# Side-chain preferences of a minibinder against a DUF6884 protein

The target is a DUF6884 domain-containing protein from unclassified Theionarchaea, possibly represented here by a single domain. Its binding site consists mostly of loops.

Target sequence: MVKDMSQYLLIIGCSQKKDPSQTLMKALNRYNGVNFKVIKKFKRERKLPENLDIVIISAKYGFLKLDEYIDDYDLRMTKKRAQELHPAILNELEELISNNTYKEIFINLGKDYLPAIEGFEKYVTCPVLYAQGRIGEKLRDMKKWIIRISLFSENQKTLTDLVLQNSG

Starting 64-residue minibinder: NEAEEQAKREDERDIALARRVQRFLKKQAKAGIITEAEAEAILQPLLEIIKRRKEERERRLAQQ

A model of the two together, with the target as the first chain:
């Protein structure tokens, strides 16, 4: 009996737009940028694959998962800040990648964020894809990728169900 | 000023604590020792305490 494991990784940047609430909130709910609105929609519609890990590169907090509780803050990502965060983020990415066998990794980051993950490819043996173009084009690439991996996951489950049904 | 800087340091310590506790609880849920729902329920009282402490600091600063 084999259970689904995380097979895909999405890395996104934080957003300047945030919920101003004075209480700690999950990162997914704190950030209000377009990437987060898309992810929230996928989650509400139950179209976000269960085998997808999502990591946020935060200007203040560094490496974040969607469900981590964070405060509001006003700190813009810069290349210098990304470089300052790099050692800690790389350590967390190394640990994450060593604990998972990813089939594909998708990077949706602006130029100022890229120094934070520099060199992480040394830890992976799978394709790493980078969203291209302006913010709207990057968003479209990310949406298409999520849809594509959802279809692969559904097709794989169907084949697994047929194998289990027939191996009785 | 110093009162504002101290409040900021206290906020940062509280947030760091919440993140450490949450990460620990998620590790226990992944190991199967507790459920994800139980990890969330254990975390909530800490988040409530942090919220109350932040409100108290804001009230003190508003009185200056």
């Amino acid at each position: 009996m084999v259970k689904d494991m995380s097979q895909y990784l999405l890395i996104i940047g934080c957003s300047q737009k945030k919920d101003p609430s004075q209480t700690l909130m999950k990162a997914l709910n704190r950030y209000n940028g377009v990437n987060f609105k898309v992810i929230k929609k996928f989650k509400r519609e139950r179209k976000l694959p269960e085998n997808l890990d999502i990591v946020i590169i935060s200007a203040k907090y560094g490496f974040l998962k969607l469900d981590e509780y964070i405060d509001d803050y006003d700190l813009r990502m810069t290349k210098k800040r990304a470089q300052e965060l790099h050692p800690a983020i790389l350590n967390e990415l190394e640990e994450l990648i060593s604990n998972n066998t990813y089939k594909e990794i998708f990077i949706n980051l602006g130029k100022d964020y890229l120094p934070a993950i520099e060199g992480f490819e040394k830890y992976v043996t799978c394709p790493v894809l980078y969203a291209q173009g302006r913010i709207g084009e990057k968003l479209r690439d990310m949406k298409k990728w999520i849809i594509r991996i959802s279809l692969f996951s559904e097709n794989q489950k169907t084949l697994t169900d047929l194998v289990l049904q027939n191996s009785g | 000023n110093e009162a504002e800087e101290q409040a900021k340091r206290e906020d940062e310590r509280d947030i760091a604590l919440a993140r450490r506790v949450q990460r620990f609880l998620k590790k226990q849920a992944k190991a199967g020792i507790i459920t994800e729902a139980e990890a969330e329920a254990i975390l909530q009282p800490l988040l409530e305490i942090i919220k109350r402490r932040k409100e108290e600091r804001e009230r003190r600063l508003a009185q200056q």

The site spans target residues 22–24, much of the stretch from K60 to D71, and the helical E92. Two binder helices face it. All structures and outcomes described here come from structure prediction, with no experimental measurement of binding. Each round mutates the working design, the best so far, and is judged against it.

## 1. K54Q

The K54Q form of the binder is predicted to grip the target far less tightly. In helix 2, K54 forms a salt bridge with target D71 and a hydrogen bond with target Q22. With neutral glutamine, no reliable bound arrangement emerges, suggesting that the charge helps anchor the binder.

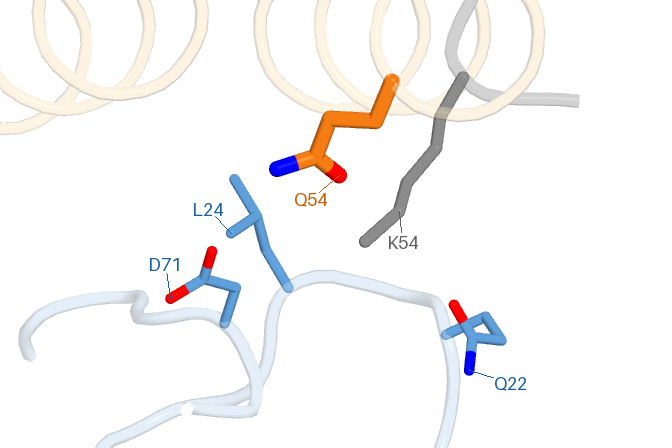
K54Q near target Q22, L24 and D71, with the old side chain gray, the new one orange and target residues blue. These views use one predicted model apiece and draw its polar contacts as dashes; the description keeps to bonds found in a majority of the models.

## 2. R20Y and E58N

Together, R20Y and E58N appear beneficial to predicted binding. Binder position 20 has no consistent target contact either way, position 58 still only grazes target Q22, and binder I15 loses its packing against target L24. These contacts explain neither the gain nor which mutation supplies it. Both enter the working design.

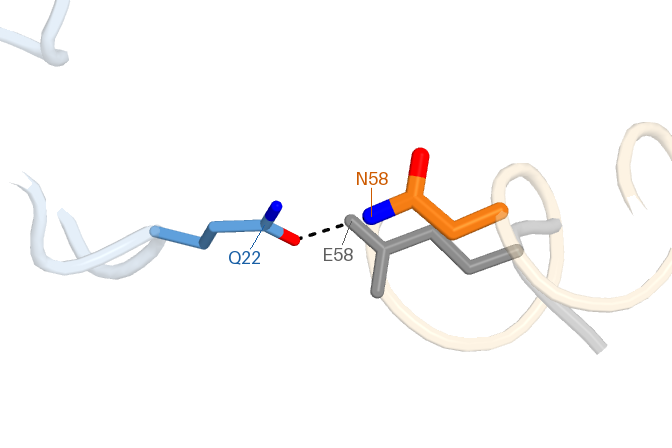
E58N beside target Q22.

## 3. I15V

For the I15V variant, modelled binding probably improves. Valine, one carbon smaller than isoleucine, keeps the packing of this helix 1 position against target Y61 and D71. With the same partners, the gain may reflect an easier fit in a confined space. V15 is carried forward.

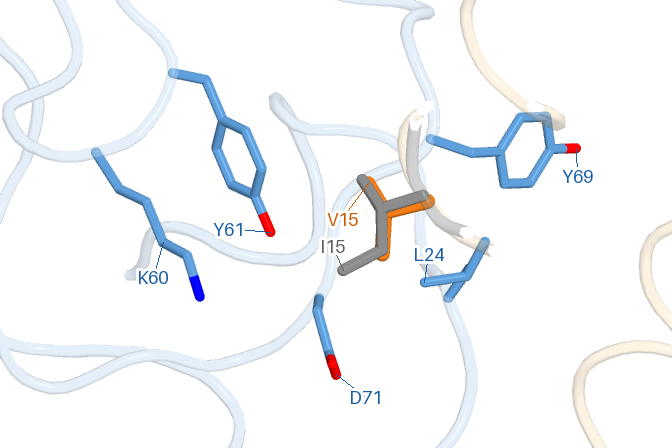
I15V among target L24, K60, Y61, Y69 and D71.

## 4. Q22F

If the binder takes on Q22F, its predicted engagement will likely be impaired. Binder Q22, in helix 1, hydrogen-bonds to the backbone of target D67 and Y69 and packs against the latter. Phenylalanine merely rests against target D67 and E68, and its inability to bond to the backbone plausibly accounts for the loss.

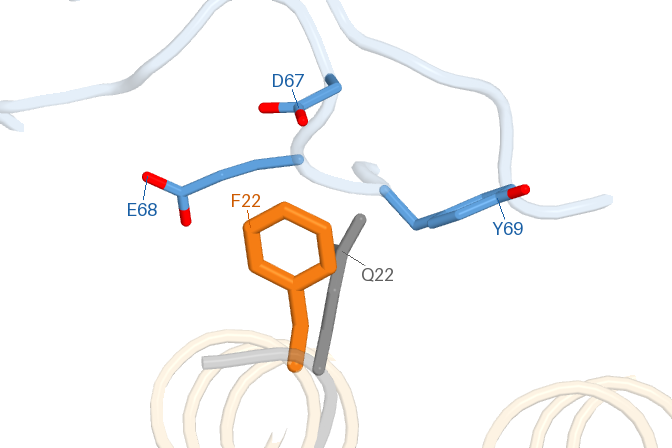
Q22F beside target D67, E68 and Y69.

## 5. N58E

The N58E variant's modelled engagement likely fades. Restoring glutamate in helix 2 removes a marginal contact with target Q22, although binder V15 gains packing against target L24 and binder K54 against target T23. The contacts offer little explanation, but negative charge may be unwelcome near this acidic site. N58 stays.

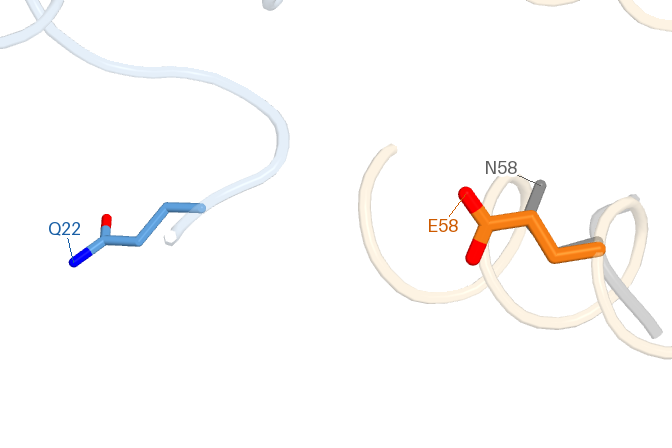
N58E beside target Q22.

## 6. Q22I and E36W

Predicted binding by the Q22I/E36W variant trails that of the working design by a wide margin, and no dependable complex is obtained. Isoleucine cannot reproduce the hydrogen bonds from binder Q22 to the target backbone. Binder E36, in helix 2, has no regular target contact to lose, but the tryptophan may still contribute.

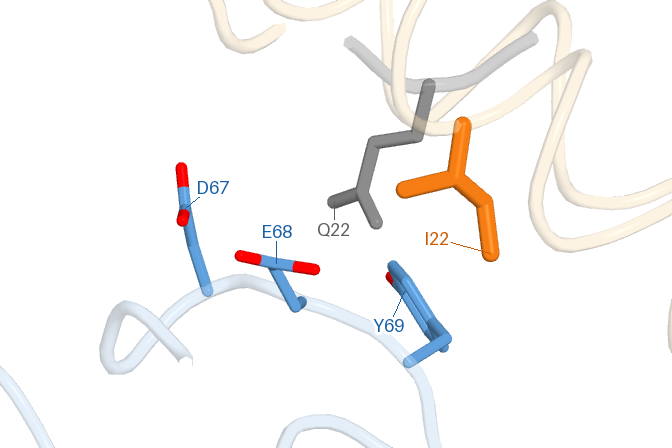
Q22I near target D67, E68 and Y69.

## 7. K54S and N58H

The K54S/N58H form is expected to hold the target far less tightly. Serine hydrogen-bonds to the backbone of target Q22 and histidine packs against that residue, but the salt bridge to target D71 disappears. So do the hydrogen bonds from binder E40 and Q44 to target Y69. The missing charge is a plausible cause, as in round 1, though the mutations are not separated.

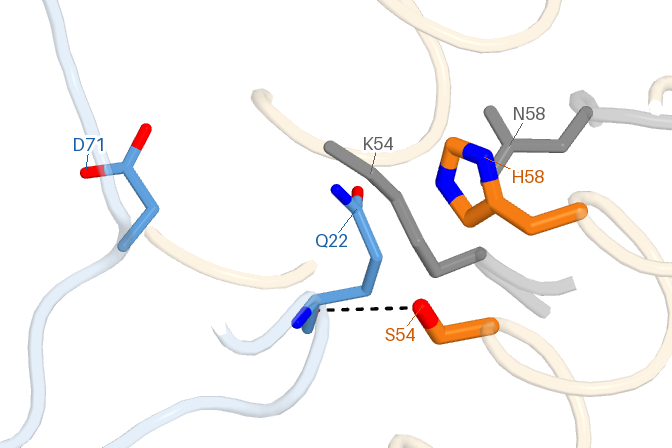
K54S and N58H near target Q22 and D71.

## 8. R19N and K26E

R19N with K26E appears highly detrimental to computed binding. In helix 1, R19 packs against target Y61, hydrogen-bonds to the backbone of target F63 and forms a salt bridge with target E68; the shorter asparagine contacts target Y69 instead. K26E turns a salt bridge with target D67 into an encounter between like charges. Either change could weaken the hold on this acidic loop.

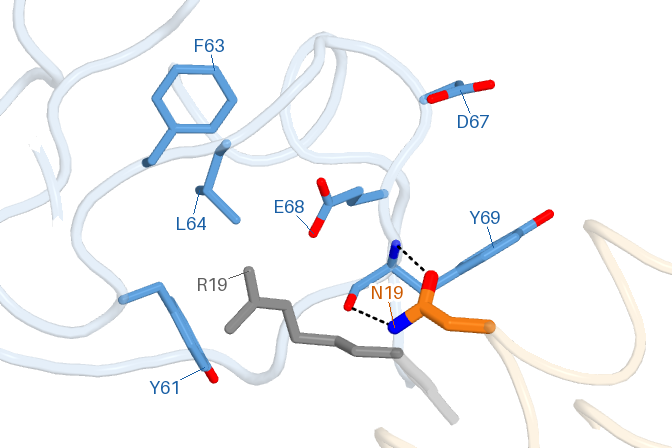
R19N among target Y61, F63, L64, D67, E68 and Y69.

## 9. L47Y

For the L47Y variant, predicted binding probably deteriorates sharply. Tyrosine at this helix 2 position still packs against target Y69, but binder Q22 and E40 lose their contacts with that residue. The larger side chain may disturb the fit around Y69, and a new salt bridge from binder E12 to target K60 does not compensate.

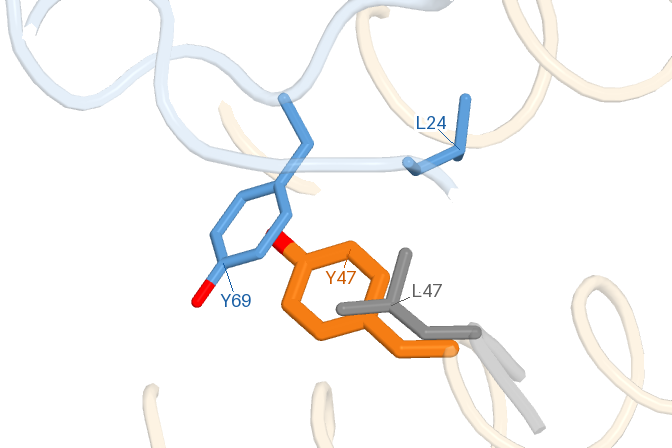
L47Y beside target L24 and Y69.

## 10. R19K and Q22N

If the binder takes on R19K and Q22N, its modelled engagement will likely be severely impaired. Lysine only packs against target E68, losing arginine's salt bridge and its contacts with target Y61 and F63. Asparagine keeps the bond to the backbone of target D67 but no longer reaches target Y69. Both mutations conserve chemical class, so reach and geometry seem to matter at one or both positions.

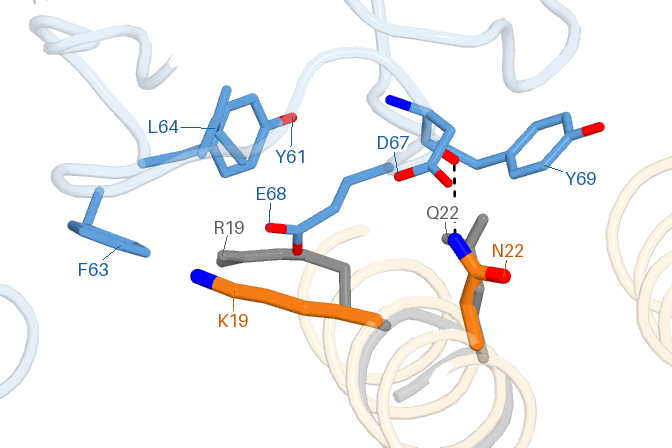
R19K and Q22N among target Y61, F63, L64, D67, E68 and Y69.

## 11. R19I

The R19I variant's predicted engagement likely falls steeply. Isoleucine preserves packing against target Y61 but cannot bond to the backbone of target F63 or pair with target E68. Binder Q22 and E40 also lose hydrogen bonds, to target D67 and Y69 respectively. This single mutation suggests that arginine's polar end is central to its role.

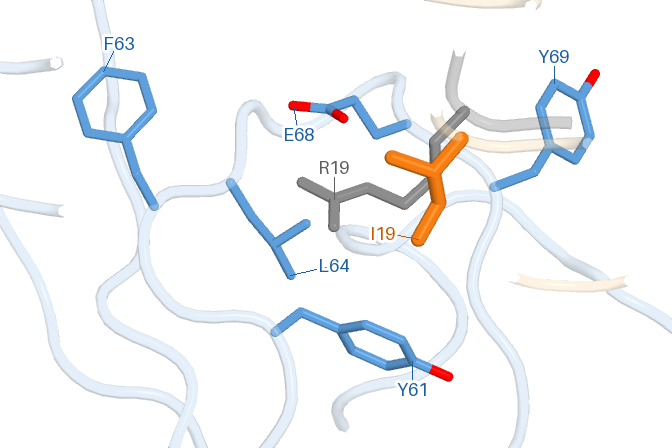
R19I among target Y61, F63, L64, E68 and Y69.

## 12. P45A and N58Y

Computed binding by the P45A/N58Y variant surpasses that of the working design. Binder position 45 stays clear of the target, and Y58 only brushes target Q22. Elsewhere, binder E12 gains packing and a salt bridge with target K60, and binder V15 packs against target L24, while binder Q22 and E40 lose hydrogen bonds to target Y69. Removing proline may regularize helix 2, but neither mutation can be credited alone. Both join the working design.

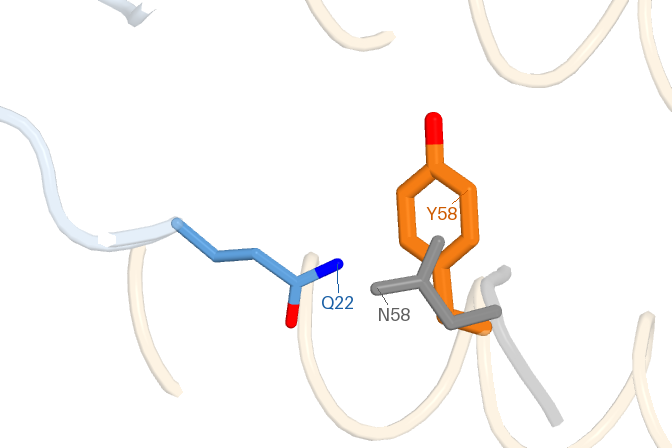
N58Y beside target Q22.

## 13. Y58E

The Y58E form is predicted to grip the target much less tightly. Glutamate loses the faint contact with target Q22. The interface also shifts: binder E12 leaves target K60, while binder A18 and R19 gain contacts. The lost touch seems too small to explain the drop, but the result agrees with round 5 in disfavoring an acid here.

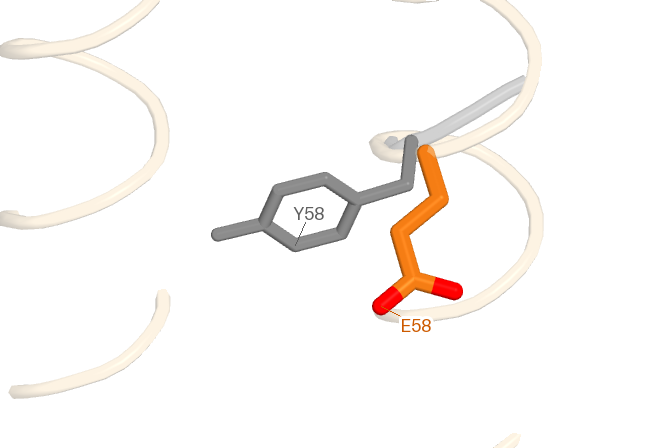
Y58E, with the old binder overlaid on the new pose and no target residue near enough to draw.

## 14. R19F and Q22R

R19F with Q22R appears detrimental to predicted binding. Phenylalanine packs against target Y61, L64, E68 and I70, and the new arginine forms salt bridges with target D67 and E68. Both original residues, however, hydrogen-bond to the target backbone, and neither replacement does. Added packing and charge pairing apparently cannot make up for that.

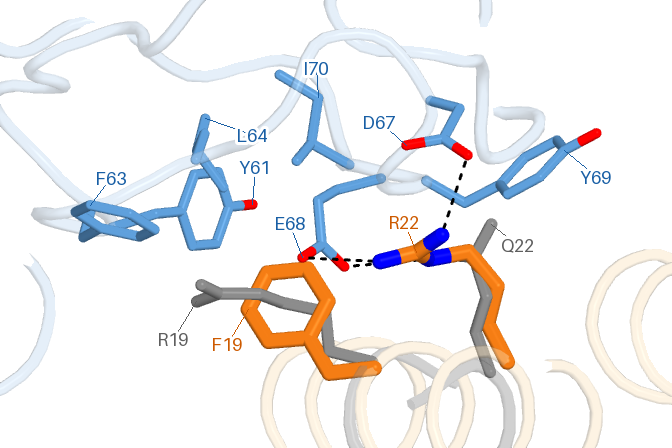
R19F and Q22R among target Y61, F63, L64, D67, E68, Y69 and I70.

## 15. A18G

For the A18G variant, modelled binding probably persists essentially unchanged. The alanine methyl in helix 1 only skims target L24. Glycine gives up that contact, and binder L47 also stops packing against target L24, at no evident cost. With nothing gained, A18 stays.

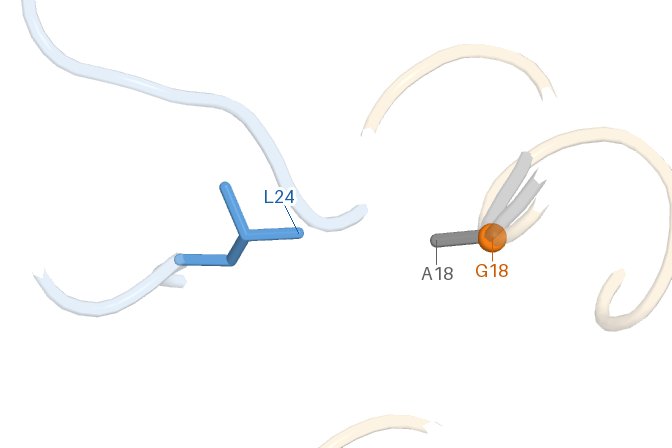
A18G beside target L24.

## 16. R19A and Q44Y

If the binder takes on R19A and Q44Y, its engagement is expected to be impaired. Alanine loses the bonds to the backbone of target Y61 and F63 and the salt bridge with target E68. In helix 2, tyrosine loses glutamine's hydrogen bond to target Y69. Neither new residue keeps a lasting target contact, and either loss could contribute.

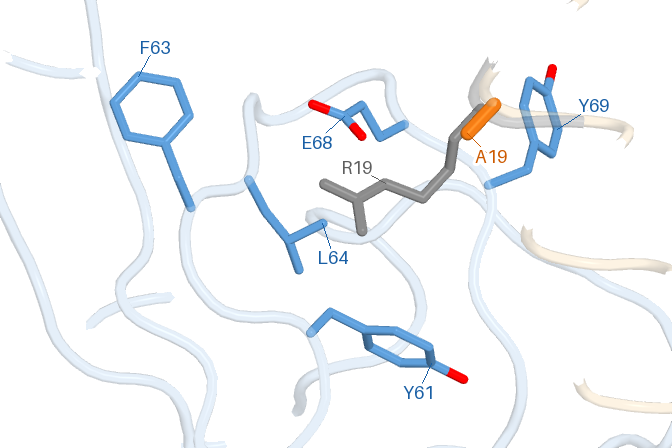
R19A near target Y61, F63, L64, E68 and Y69.

## 17. K54E

The K54E variant's computed engagement likely fades markedly. Lysine packs against target Q22, bonds to its backbone and pairs with target D71, whereas glutamate only grazes target Q22, T23 and L24. Binder V15 and R19 each lose a contact too. Charge reversal again points to the D71 salt bridge as an anchor.

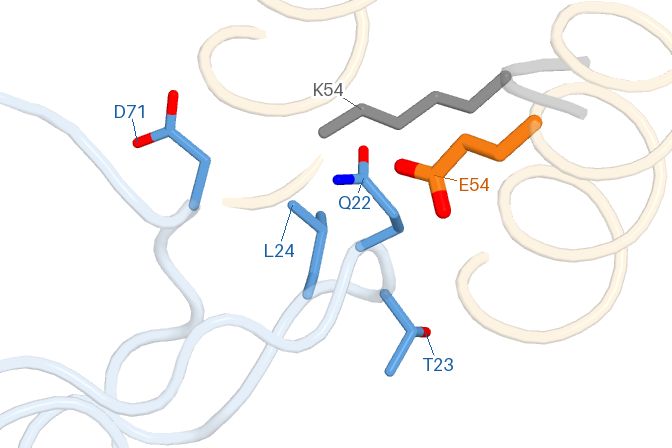
K54E near target Q22, T23, L24 and D71.

## 18. K51L and K54I

Predicted binding by the K51L/K54I variant falls far behind that of the working design, with no trustworthy placement on the target. Binder K51, in helix 2, has only a glancing contact with target T23. Losing K54 and its salt bridge is the likelier cause, given rounds 1 and 17, although K51L is not tested alone.

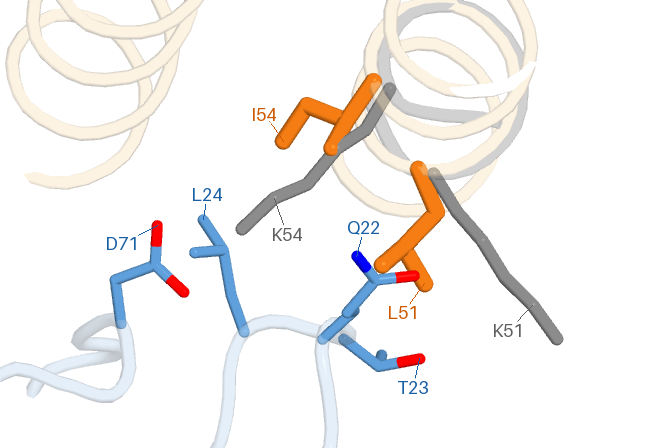
K54I and K51L near target Q22, T23, L24 and D71, with the variant overlaid on the earlier design's pose.

## 19. V15H

The V15H form is modelled to grip the target far less tightly. Histidine keeps valine's packing against target L24 and Y61, adds target I70 and bonds to the backbone of target Y69, while binder E12 loses packing against target K60. The extra contacts do not explain the drop; a larger, polar ring may fit poorly where valine outperforms even isoleucine.

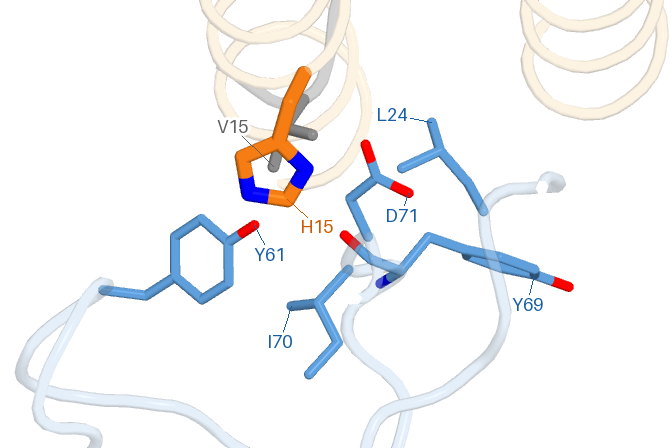
V15H among target L24, Y61, Y69, I70 and D71.

## What the target favors

The best design overall comes from round 12 and differs from the start by I15V, R20Y, P45A and E58Y. Its predicted binding is far better, and its interface is modelled with confidence.

Final sequence: NEAEEQAKREDERDVALARYVQRFLKKQAKAGIITEAEAEAILQALLEIIKRRKEERYRRLAQQ

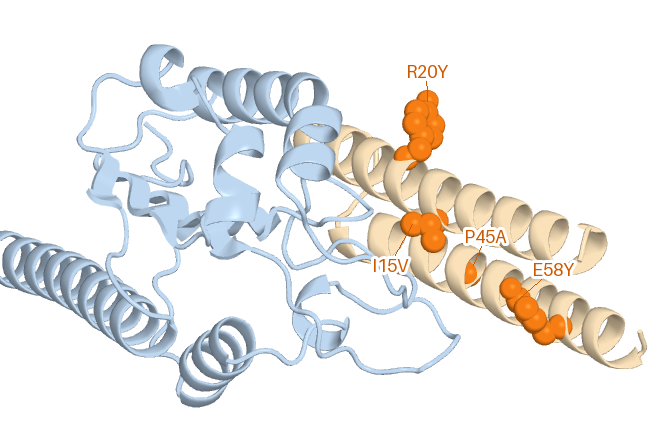
The final complex, with the target pale blue, the binder pale orange and side chains that differ from the start as orange spheres.

The predictions favor long, basic side chains facing the target's acidic loop. Binder R19 pairs with target E68 and binder K54 with target D71, each also bonding to the target backbone, and every variant replacing either fares worse. Glutamine is favored at binder position 22, where it bonds to the backbone of target D67. Further salt bridges, none tested in isolation, join binder E12, R23 and K26 to target K60, E92 and D67, respectively.

For packing, the predictions favor modest aliphatic residues: binder V15 against target L24 and Y61, and binder L47 against target L24 and Y69. Binder L43, Q44 and I50 complete this surface. The predictions argue against enlarging binder position 15 or 47, placing glutamate at binder position 58, and trading hydrogen bonds to the target backbone for a broader spread of side-chain contacts.